# Reading a minibinder interface on a RusA family endodeoxyribonuclease

The starting design is an 84-residue minibinder that lays two helices across the strands of its target, a RusA family crossover junction endodeoxyribonuclease from Microbacteriaceae. All structures and binding outcomes here are computed predictions, untested by experiment.

Target sequence: MTSITFRVDGVPVPQGSKKGFVVGKRAVLVDDNKDVLKPWRRKVAAASDIGHTFTGPVFVAAVFYMPRPLRPKFSLPGVKPDLDKLMRALGDGMTDGGLLADDSRIVSQFIHKRYASDSNPVGVRILVMEAGEES

Starting binder: QLEVEVIFDLRGDLFLQFKRVYLRFIRLIRRAKRRGNFRLAARLIKTLATVLENALDIVNGSEAYLKDNRRDGDKVTFIFRIPE

Structure prediction before any mutation:
């Protein structure tokens, strides 16, 4: 298998910021949105668990379909959540699901945000493929 | 106006064909940026996302791509006319 596509339904959740606090004499960092992030990453992991692992370099393409507000500021979802944080959560989830041996295998990516539509409901569509040789 | 024609052959590996199209768009985007035409670069990026969606629809057996495009036997042709 050199390539695969799949979809994850639901509102995409970004990797959260870390919040620092002190426990005893140690600083501890925790995610500030873990209550919604963990279920989303589990959905990504479950969708990624297809009985195949890409162990070498991969290209990843993804389109995140964000909920459309009644009065959007822009024609594209140029608002929170940040696209890079959405991709971070996606990559971690695919690794958790065993599709990627490690996030470091992603050598090239094409990621995009759009508003959801009837044809592409809220969620994310993903393509993962082995990176080709460069000439 | 820049015209970009994308053809998928349904008999072949559609993901390899998408990869070749992706690389062609990357070259076009880089050229547009070198010329200072950042609007064209953004339009090419947006068009490439649509090409991805069309390729995924074909792979998944969805006919959604036929709304704006035509299939001729084993080939599906997309023509994009992109303002420069």
């Amino acid at each position: 298998m050199t390539s695969i596509t799949f979809r994850v339904d639901g509102v995409p959740v970004p990797q959260g910021s870390k919040k620092g606090f002190v426990v005893g004499k140690r600083a501890v960092l925790v995610d500030d949105n873990k209550d919604v992030l963990k279920p989303w990453r589990r959905k990504v992991a479950a969708a990624s668990d297809i009985g195949h692992t890409f162990t070498g370099p991969v290209f990843v393409a993804a389109v995140f379909y964000m909920p459309r507000p009644l009065r959007p500021k822009f024609s594209l979802p140029g608002v929170k959540p940040d696209l890079d944080k959405l991709m971070r959560a996606l990559g971690d989830g695919m690794t958790d699901g065993g599709l990627l041996a490690d996030d470091s295998r992603i050598v090239s990516q094409f990621i995009h945000k759009r508003y959801a539509s009837d044809s592409n409901p809220v969620g994310v569509r993903i393509l993962v493929m082995e990176a080709g040789e460069e000439s | 106006q820049l015209e970009v024609e994308v053809i998928f052959d349904l008999r072949g590996d559609l993901f390899l064909q998408f990869k070749r199209v992706y690389l062609r768009f990357i070259r076009l985007i880089r050229r547009a940026k070198r010329r200072g035409n950042f609007r064209l670069a953004a339009r090419l990026i947006k068009t490439l996302a649509t090409v991805l969606e069309n390729a995924l629809d074909i792979v998944n057996g969805s006919e959604a791509y036929l709304k704006d495009n035509r299939r001729d036997g084993d080939k599906v042709t997309f023509i994009f006319r992109i303002p420069e």

On binder helix 1, Phe15, Phe18, Lys19 and Tyr22 cover a largely nonpolar target surface that includes Phe59, Phe110, Leu127 and Met129. Helix 2 adds packing through Ile45, Leu48, Ala49, Leu52 and Leu56. Its Lys46, Thr50, Glu53 and Asp57 make polar contacts with the target's Tyr65, Arg114 and Arg125.

Each variant is built on the incumbent, the best design so far.

## L56R and D57E

Would the L56R/D57E variant outcompete the starting design for the target?

Result: No, it is predicted to lose by a wide margin.

Binder Leu56 rests against target Thr5 and Arg125, while binder Asp57 forms a salt bridge with that arginine. The variant cannot be placed reliably. Arg56 may repel the target's arginine and the longer Glu57 may fit it poorly, but their effects cannot be separated.

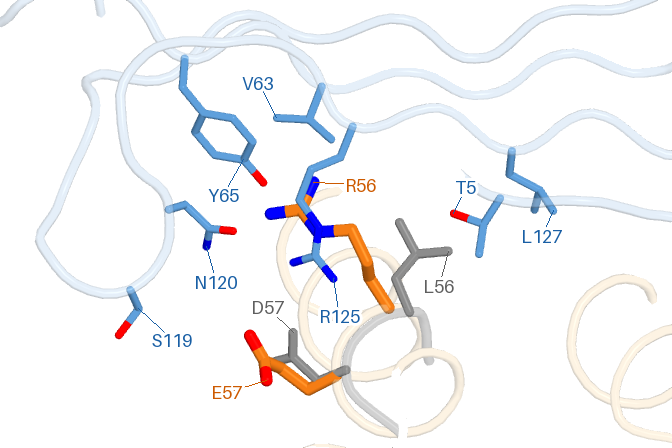
L56R and D57E overlaid on the earlier pose near target Thr5 and Arg125, with old side chains gray, new ones orange and target residues blue. Each close-up shows one of several predicted models, with close polar atoms joined by dashes; only those that persist from model to model count as bonds in the text.

## F18L

Is the F18L variant better, worse or the same as the incumbent for binding the target?

Result: Worse, according to the prediction.

Binder Phe18 lies against target Phe59 and Leu127, and with leucine there, no dependable pose emerges. Leucine is still hydrophobic, so the loss suggests that this patch favors the reach or flat face of a ring.

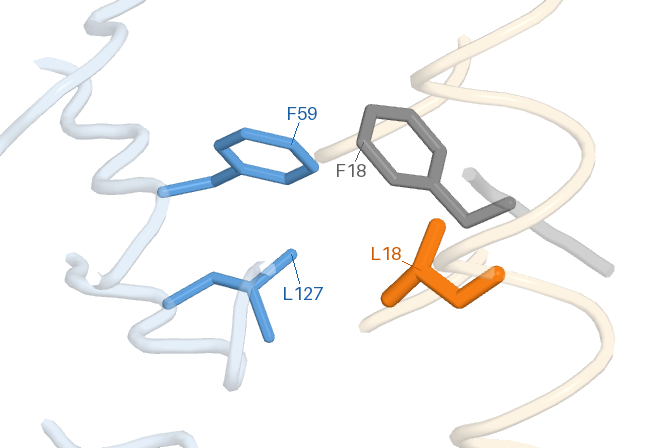
F18L beside target Phe59 and Leu127.

## F15K and L52V

What is the expected binding outcome of F15K with L52V, relative to the incumbent?

Result: Likely severely impaired.

Binder Phe15 covers target Ser3, Thr5 and Leu127, and binder Leu52 reaches target Ala61. The variant's placement is uncertain. Lysine brings charge to a partly nonpolar patch, and valine may be too short to meet the alanine; either could contribute.

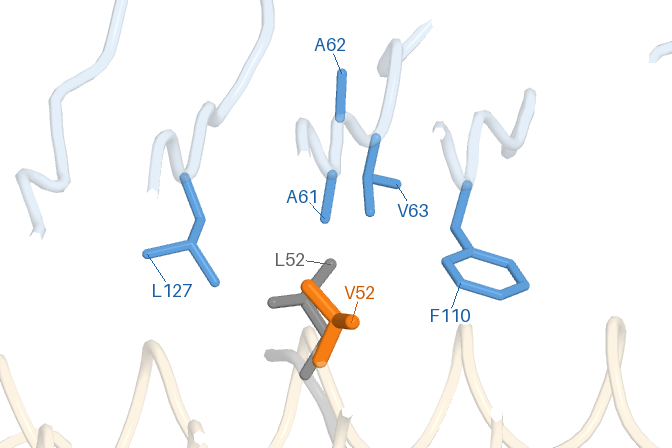
L52V among target Ala61, Ala62, Val63, Phe110 and Leu127.

## L48G

Would the L48G variant bind the target better or worse than the incumbent?

Result: Neither; predicted binding is about the same, and Leu48 stays.

Binder Leu48 leans on target Phe110, which glycine only grazes. Binder Ala49 also loses Phe110, and Leu56 loses target Thr5. Helix 1 may compensate: its Phe18 reaches target Met129, while its Lys19 meets target Phe59 and hydrogen bonds to the backbone of target Glu130.

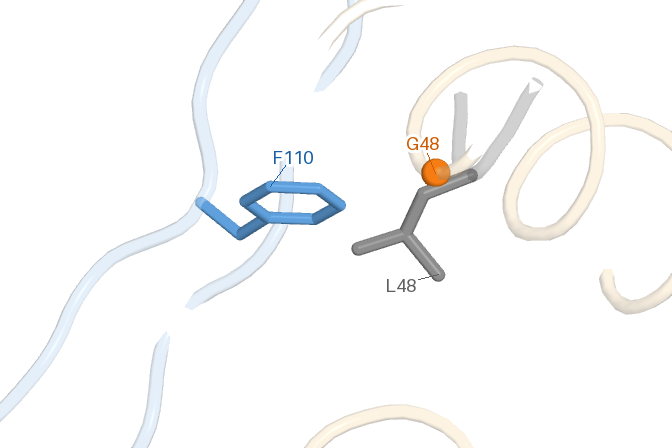
L48G next to target Phe110.

## K19L and L48I

Would the K19L/L48I variant outcompete the incumbent?

Result: No, it is expected to fall far behind.

Binder Lys19 contacts target Met129, and binder Leu48 contacts target Phe110, but the variant has no trustworthy pose. Leucine may lack the reach needed at position 19. Tolerance of glycine at 48 does not clear isoleucine, however, since branching near the backbone makes different demands on space.

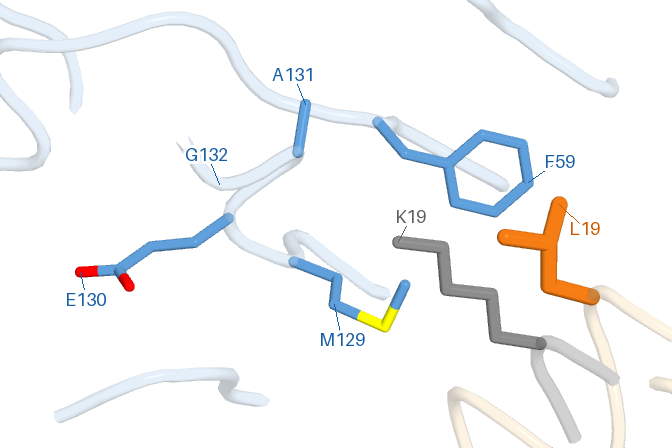
K19L near target Phe59, Met129 and Glu130.

## F18I and Y22V

Is the F18I/Y22V variant better, worse or the same as the incumbent?

Result: Far worse in predicted binding.

The binder's Phe18 and Tyr22 together cover target Phe59, Phe110 and Leu127. With both rings exchanged for smaller, branched side chains, no convincing complex is found. Lost aromatic packing would agree with F18L, although the share due to Y22V is unknown.

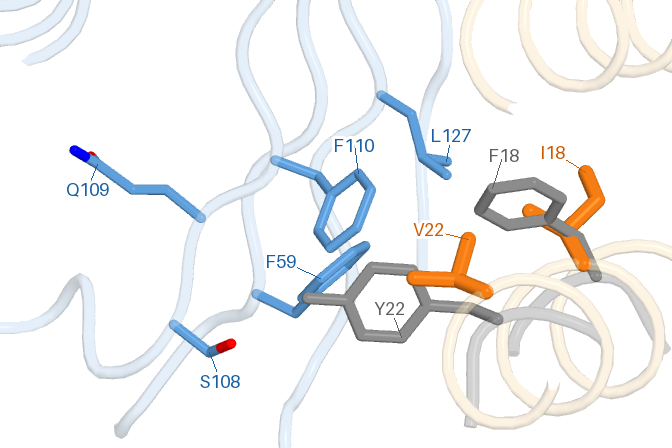
F18I and Y22V facing target Phe59, Ser108, Phe110 and Leu127.

## K19Y and K46D

What binding outcome is expected from K19Y with K46D?

Result: Likely much improved. Both mutations enter the incumbent.

Binder Tyr19 keeps the lysine's contact with target Met129 and adds target Phe59. Binder Lys46 offers only a backbone hydrogen bond to target Arg114. Aspartate retains it and adds a salt bridge to that arginine, a hydrogen bond to target His112 and packing against target Leu76. Broader aromatic contact and a better charge match are both plausible contributors.

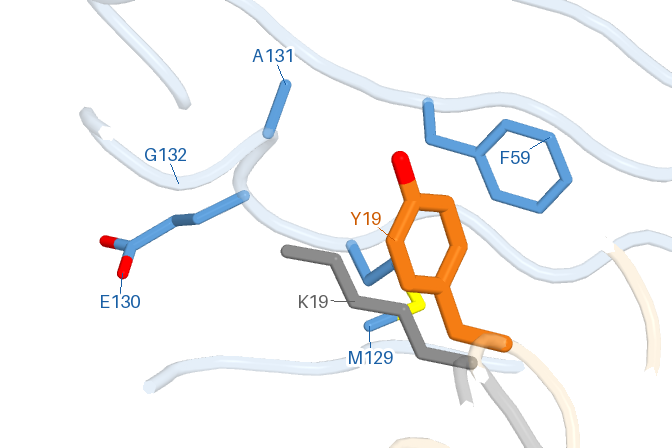
K19Y alongside target Phe59, Met129 and Glu130.

## A49V

Would the A49V variant bind better or worse than the incumbent?

Result: Worse, as modelled.

Binder Ala49 sits against target Phe110 and His112. Valine also reaches target Val63 and Arg114, but binder Asp46 loses its packing with target Leu76 and its hydrogen bond to His112. The extra bulk appears to disturb neighboring interactions worth more than those it adds.

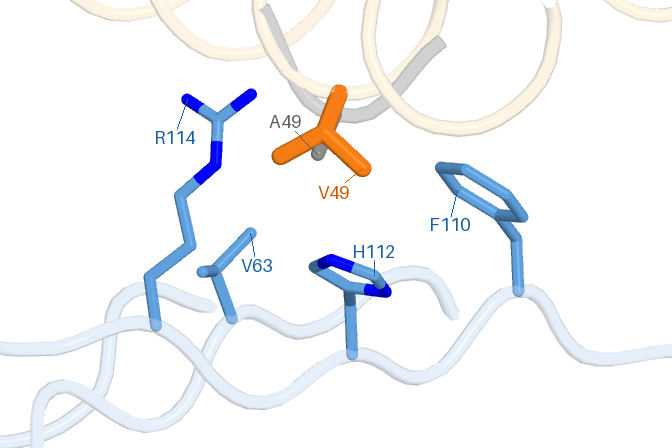
A49V among target Val63, Phe110, His112 and Arg114.

## F15A and L56E

Would the F15A/L56E variant outcompete the incumbent?

Result: No, the prediction has it losing heavily.

Binder Phe15 and Leu56 both touch target Thr5, and they reach target Leu127 and Arg125, respectively. The variant yields no reliable arrangement. Glutamate could in principle pair with the arginine, but giving up both nonpolar side chains may cost more than such a pairing returns.

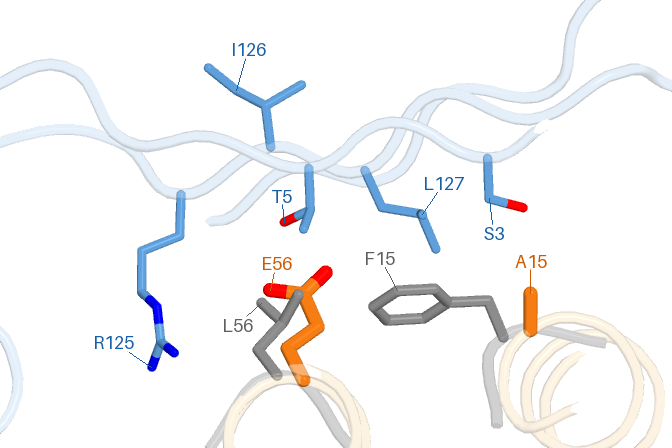
F15A and L56E overlaid on the earlier pose near target Ser3, Thr5, Arg125 and Leu127.

## Y19A

Is the Y19A variant better, worse or the same for binding the target?

Result: Predicted to be far worse than the incumbent.

Alanine removes the ring with which binder Tyr19 spans target Phe59 and Met129, and the pose becomes uncertain. This single mutation shows that position 19 matters to the prediction, probably because a methyl group cannot cover that patch.

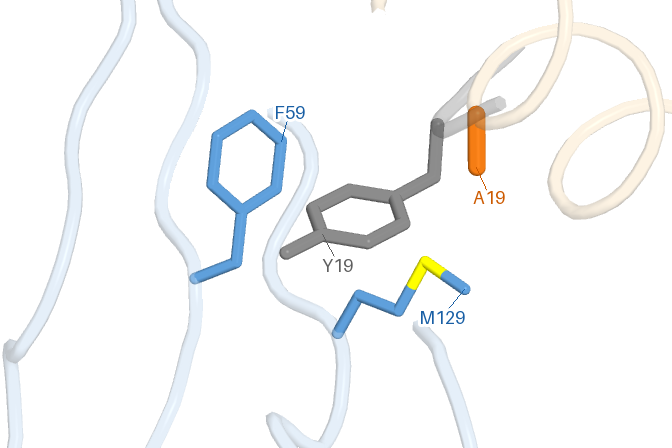
Y19A beside target Phe59 and Met129.

## Y22F and A49S

How is Y22F with A49S expected to affect binding?

Result: Likely greatly impaired relative to the incumbent.

In the incumbent, Tyr22 hydrogen bonds to target Ser108 as well as touching target Phe59 and Phe110. Phenylalanine cannot make that bond, while serine adds a hydroxyl where binder Ala49 meets target Phe110 and His112. Either could hurt, and there is no dependable pose to help distinguish them.

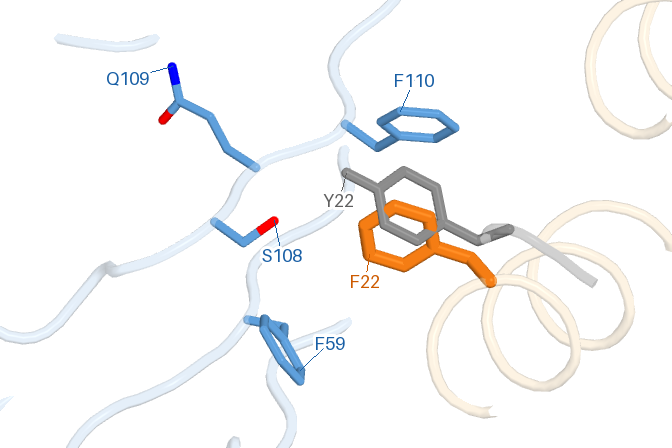
Y22F near target Phe59, Ser108 and Phe110.

## I45K

Would the I45K variant bind better or worse than the incumbent?

Result: Better, by prediction. Lys45 is carried forward.

In the incumbent, Ile45 only brushes target Phe110 and His112, and lysine does the same. Binder Asp46 gains packing against His112. Lysine may suit a position at the interface's edge and help its neighbor settle, but its own contacts do not explain the gain.

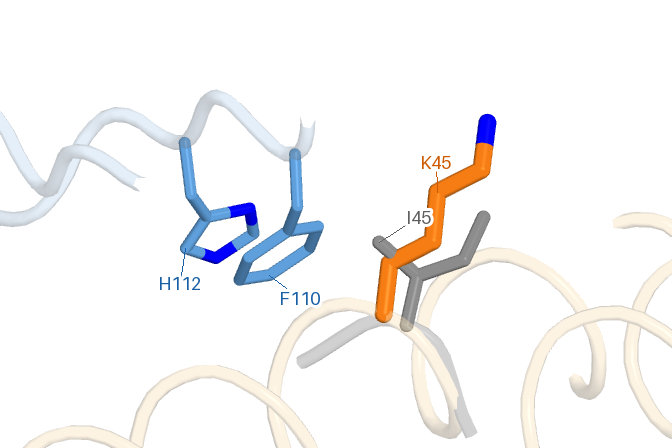
I45K beside target Phe110 and His112.

## F15A and N69G

Would the F15A/N69G variant outcompete the incumbent?

Result: Yes, it is predicted to, and it becomes the incumbent.

Binder Ala15 keeps target Leu127 but gives up target Ser3 and Thr5. Binder Leu52 gains target Ala62, while binder Phe18 loses Leu127. Position 69, in a binder loop, makes no lasting target contact before or after.

These contacts do not explain the improvement, and neither mutation can take sole credit. Still, alanine is tolerated at 15 here, which casts suspicion on L56E in the earlier F15A/L56E variant.

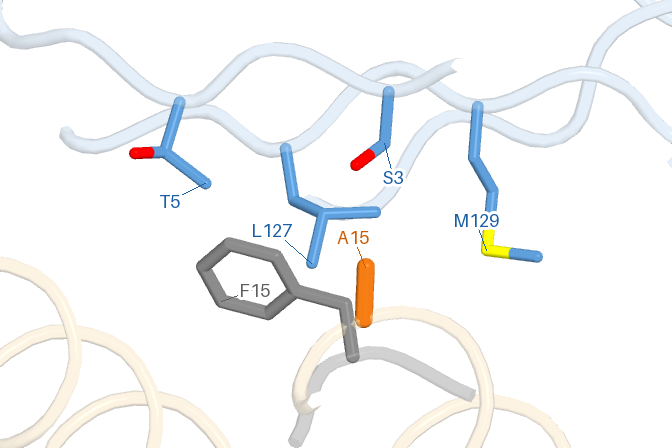
F15A near target Ser3, Thr5, Leu127 and Met129.

## D46T and L48Y

Is the D46T/L48Y variant better, worse or the same as the incumbent?

Result: Much worse in computed binding.

Binder Thr46 keeps the backbone hydrogen bond to target Arg114 but loses aspartate's salt bridge and its contacts with target Leu76 and His112. Binder Tyr48 meets target Phe110, as leucine does, and packing shifts around target Leu127. Losing the carboxylate is a plausible cause, though the bulkier tyrosine may contribute.

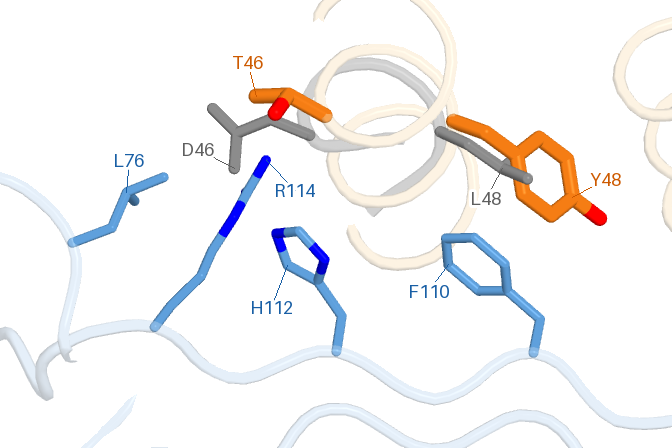
D46T and L48Y with target Leu76, Phe110, His112 and Arg114.

## L16Y and A49Y

What is the expected binding outcome of L16Y with A49Y?

Result: Likely strongly impaired relative to the incumbent.

Binder Tyr16 settles against target Met129, which leucine only skims, and binder Tyr49 adds target Val63 and Arg114 to alanine's contacts. Yet binder Asp46 loses its packing with target Leu76, its hydrogen bond to target His112 and its backbone hydrogen bond to Arg114. The resemblance to A49V suggests crowding at 49, without clearing L16Y.

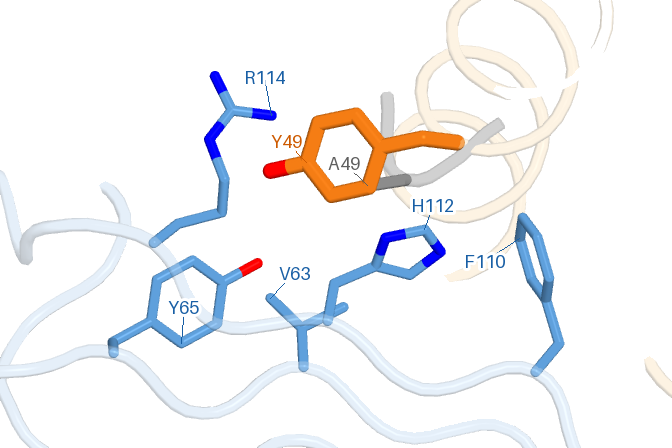
A49Y among target Val63, Tyr65, Phe110, His112 and Arg114.

## Y19R and L23H

Would the Y19R/L23H variant bind better or worse than the incumbent?

Result: Neither; they are predicted to be about even, and the incumbent stays.

Binder Arg19 preserves tyrosine's contacts with target Phe59 and Met129 and adds target Ala131. Other helix 1 residues gain packing, while binder position 23 has no steady target contact in either form. Arginine's long chain and flat tip may stand in for the ring.

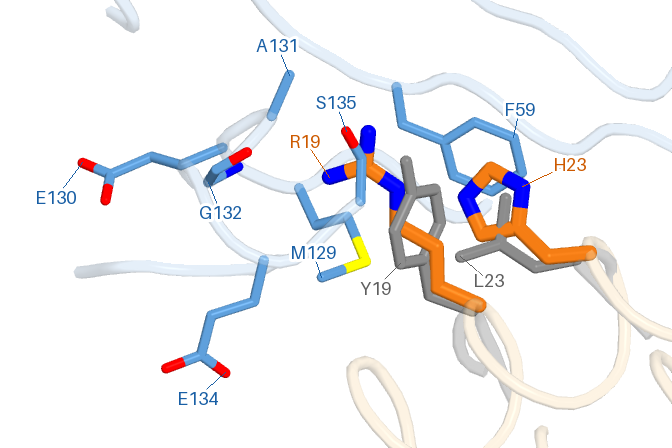
Y19R and L23H with target Phe59, Met129 and Ala131.

## The resulting design

The best design overall carries F15A, K19Y, I45K, K46D and N69G. It is predicted to bind far better than the start, with a confidently modelled interface.

Final binder: QLEVEVIFDLRGDLALQFYRVYLRFIRLIRRAKRRGNFRLAARLKDTLATVLENALDIVNGSEAYLKDGRRDGDKVTFIFRIPE

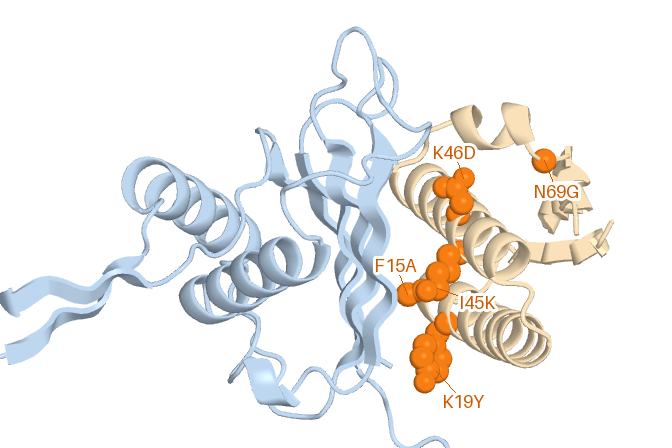
The whole final complex, with the target pale blue, the binder pale orange and side chains that differ from the start as orange spheres.

## What this target wants from a binder

On binder helix 1, the predictions favor large side chains around target Phe59: phenylalanine at 18, tyrosine or perhaps arginine at 19, and tyrosine at 22, which also bonds to target Ser108. Shrinking 18 or 19 is disfavored; the evidence for 22 comes only from paired mutations.

On helix 2, they favor acidic residues facing the target's arginines, with binder Asp46 and Glu53 at target Arg114 and binder Asp57 at target Arg125. Binder Leu52 and Leu56 supply nonpolar packing, and both variants with a charge at 56 fare poorly. None of these binder positions is varied alone, so their roles are inferred. Binder position 49 is best left as alanine, since added bulk appears to disrupt Asp46.

There is more freedom at binder positions 15, which accepts alanine, and 48, which tolerates glycine, while 45 favors lysine over isoleucine. Overall, the predictions favor covering the target's nonpolar patch and matching its positive charges without crowding the area around its His112 and Arg114.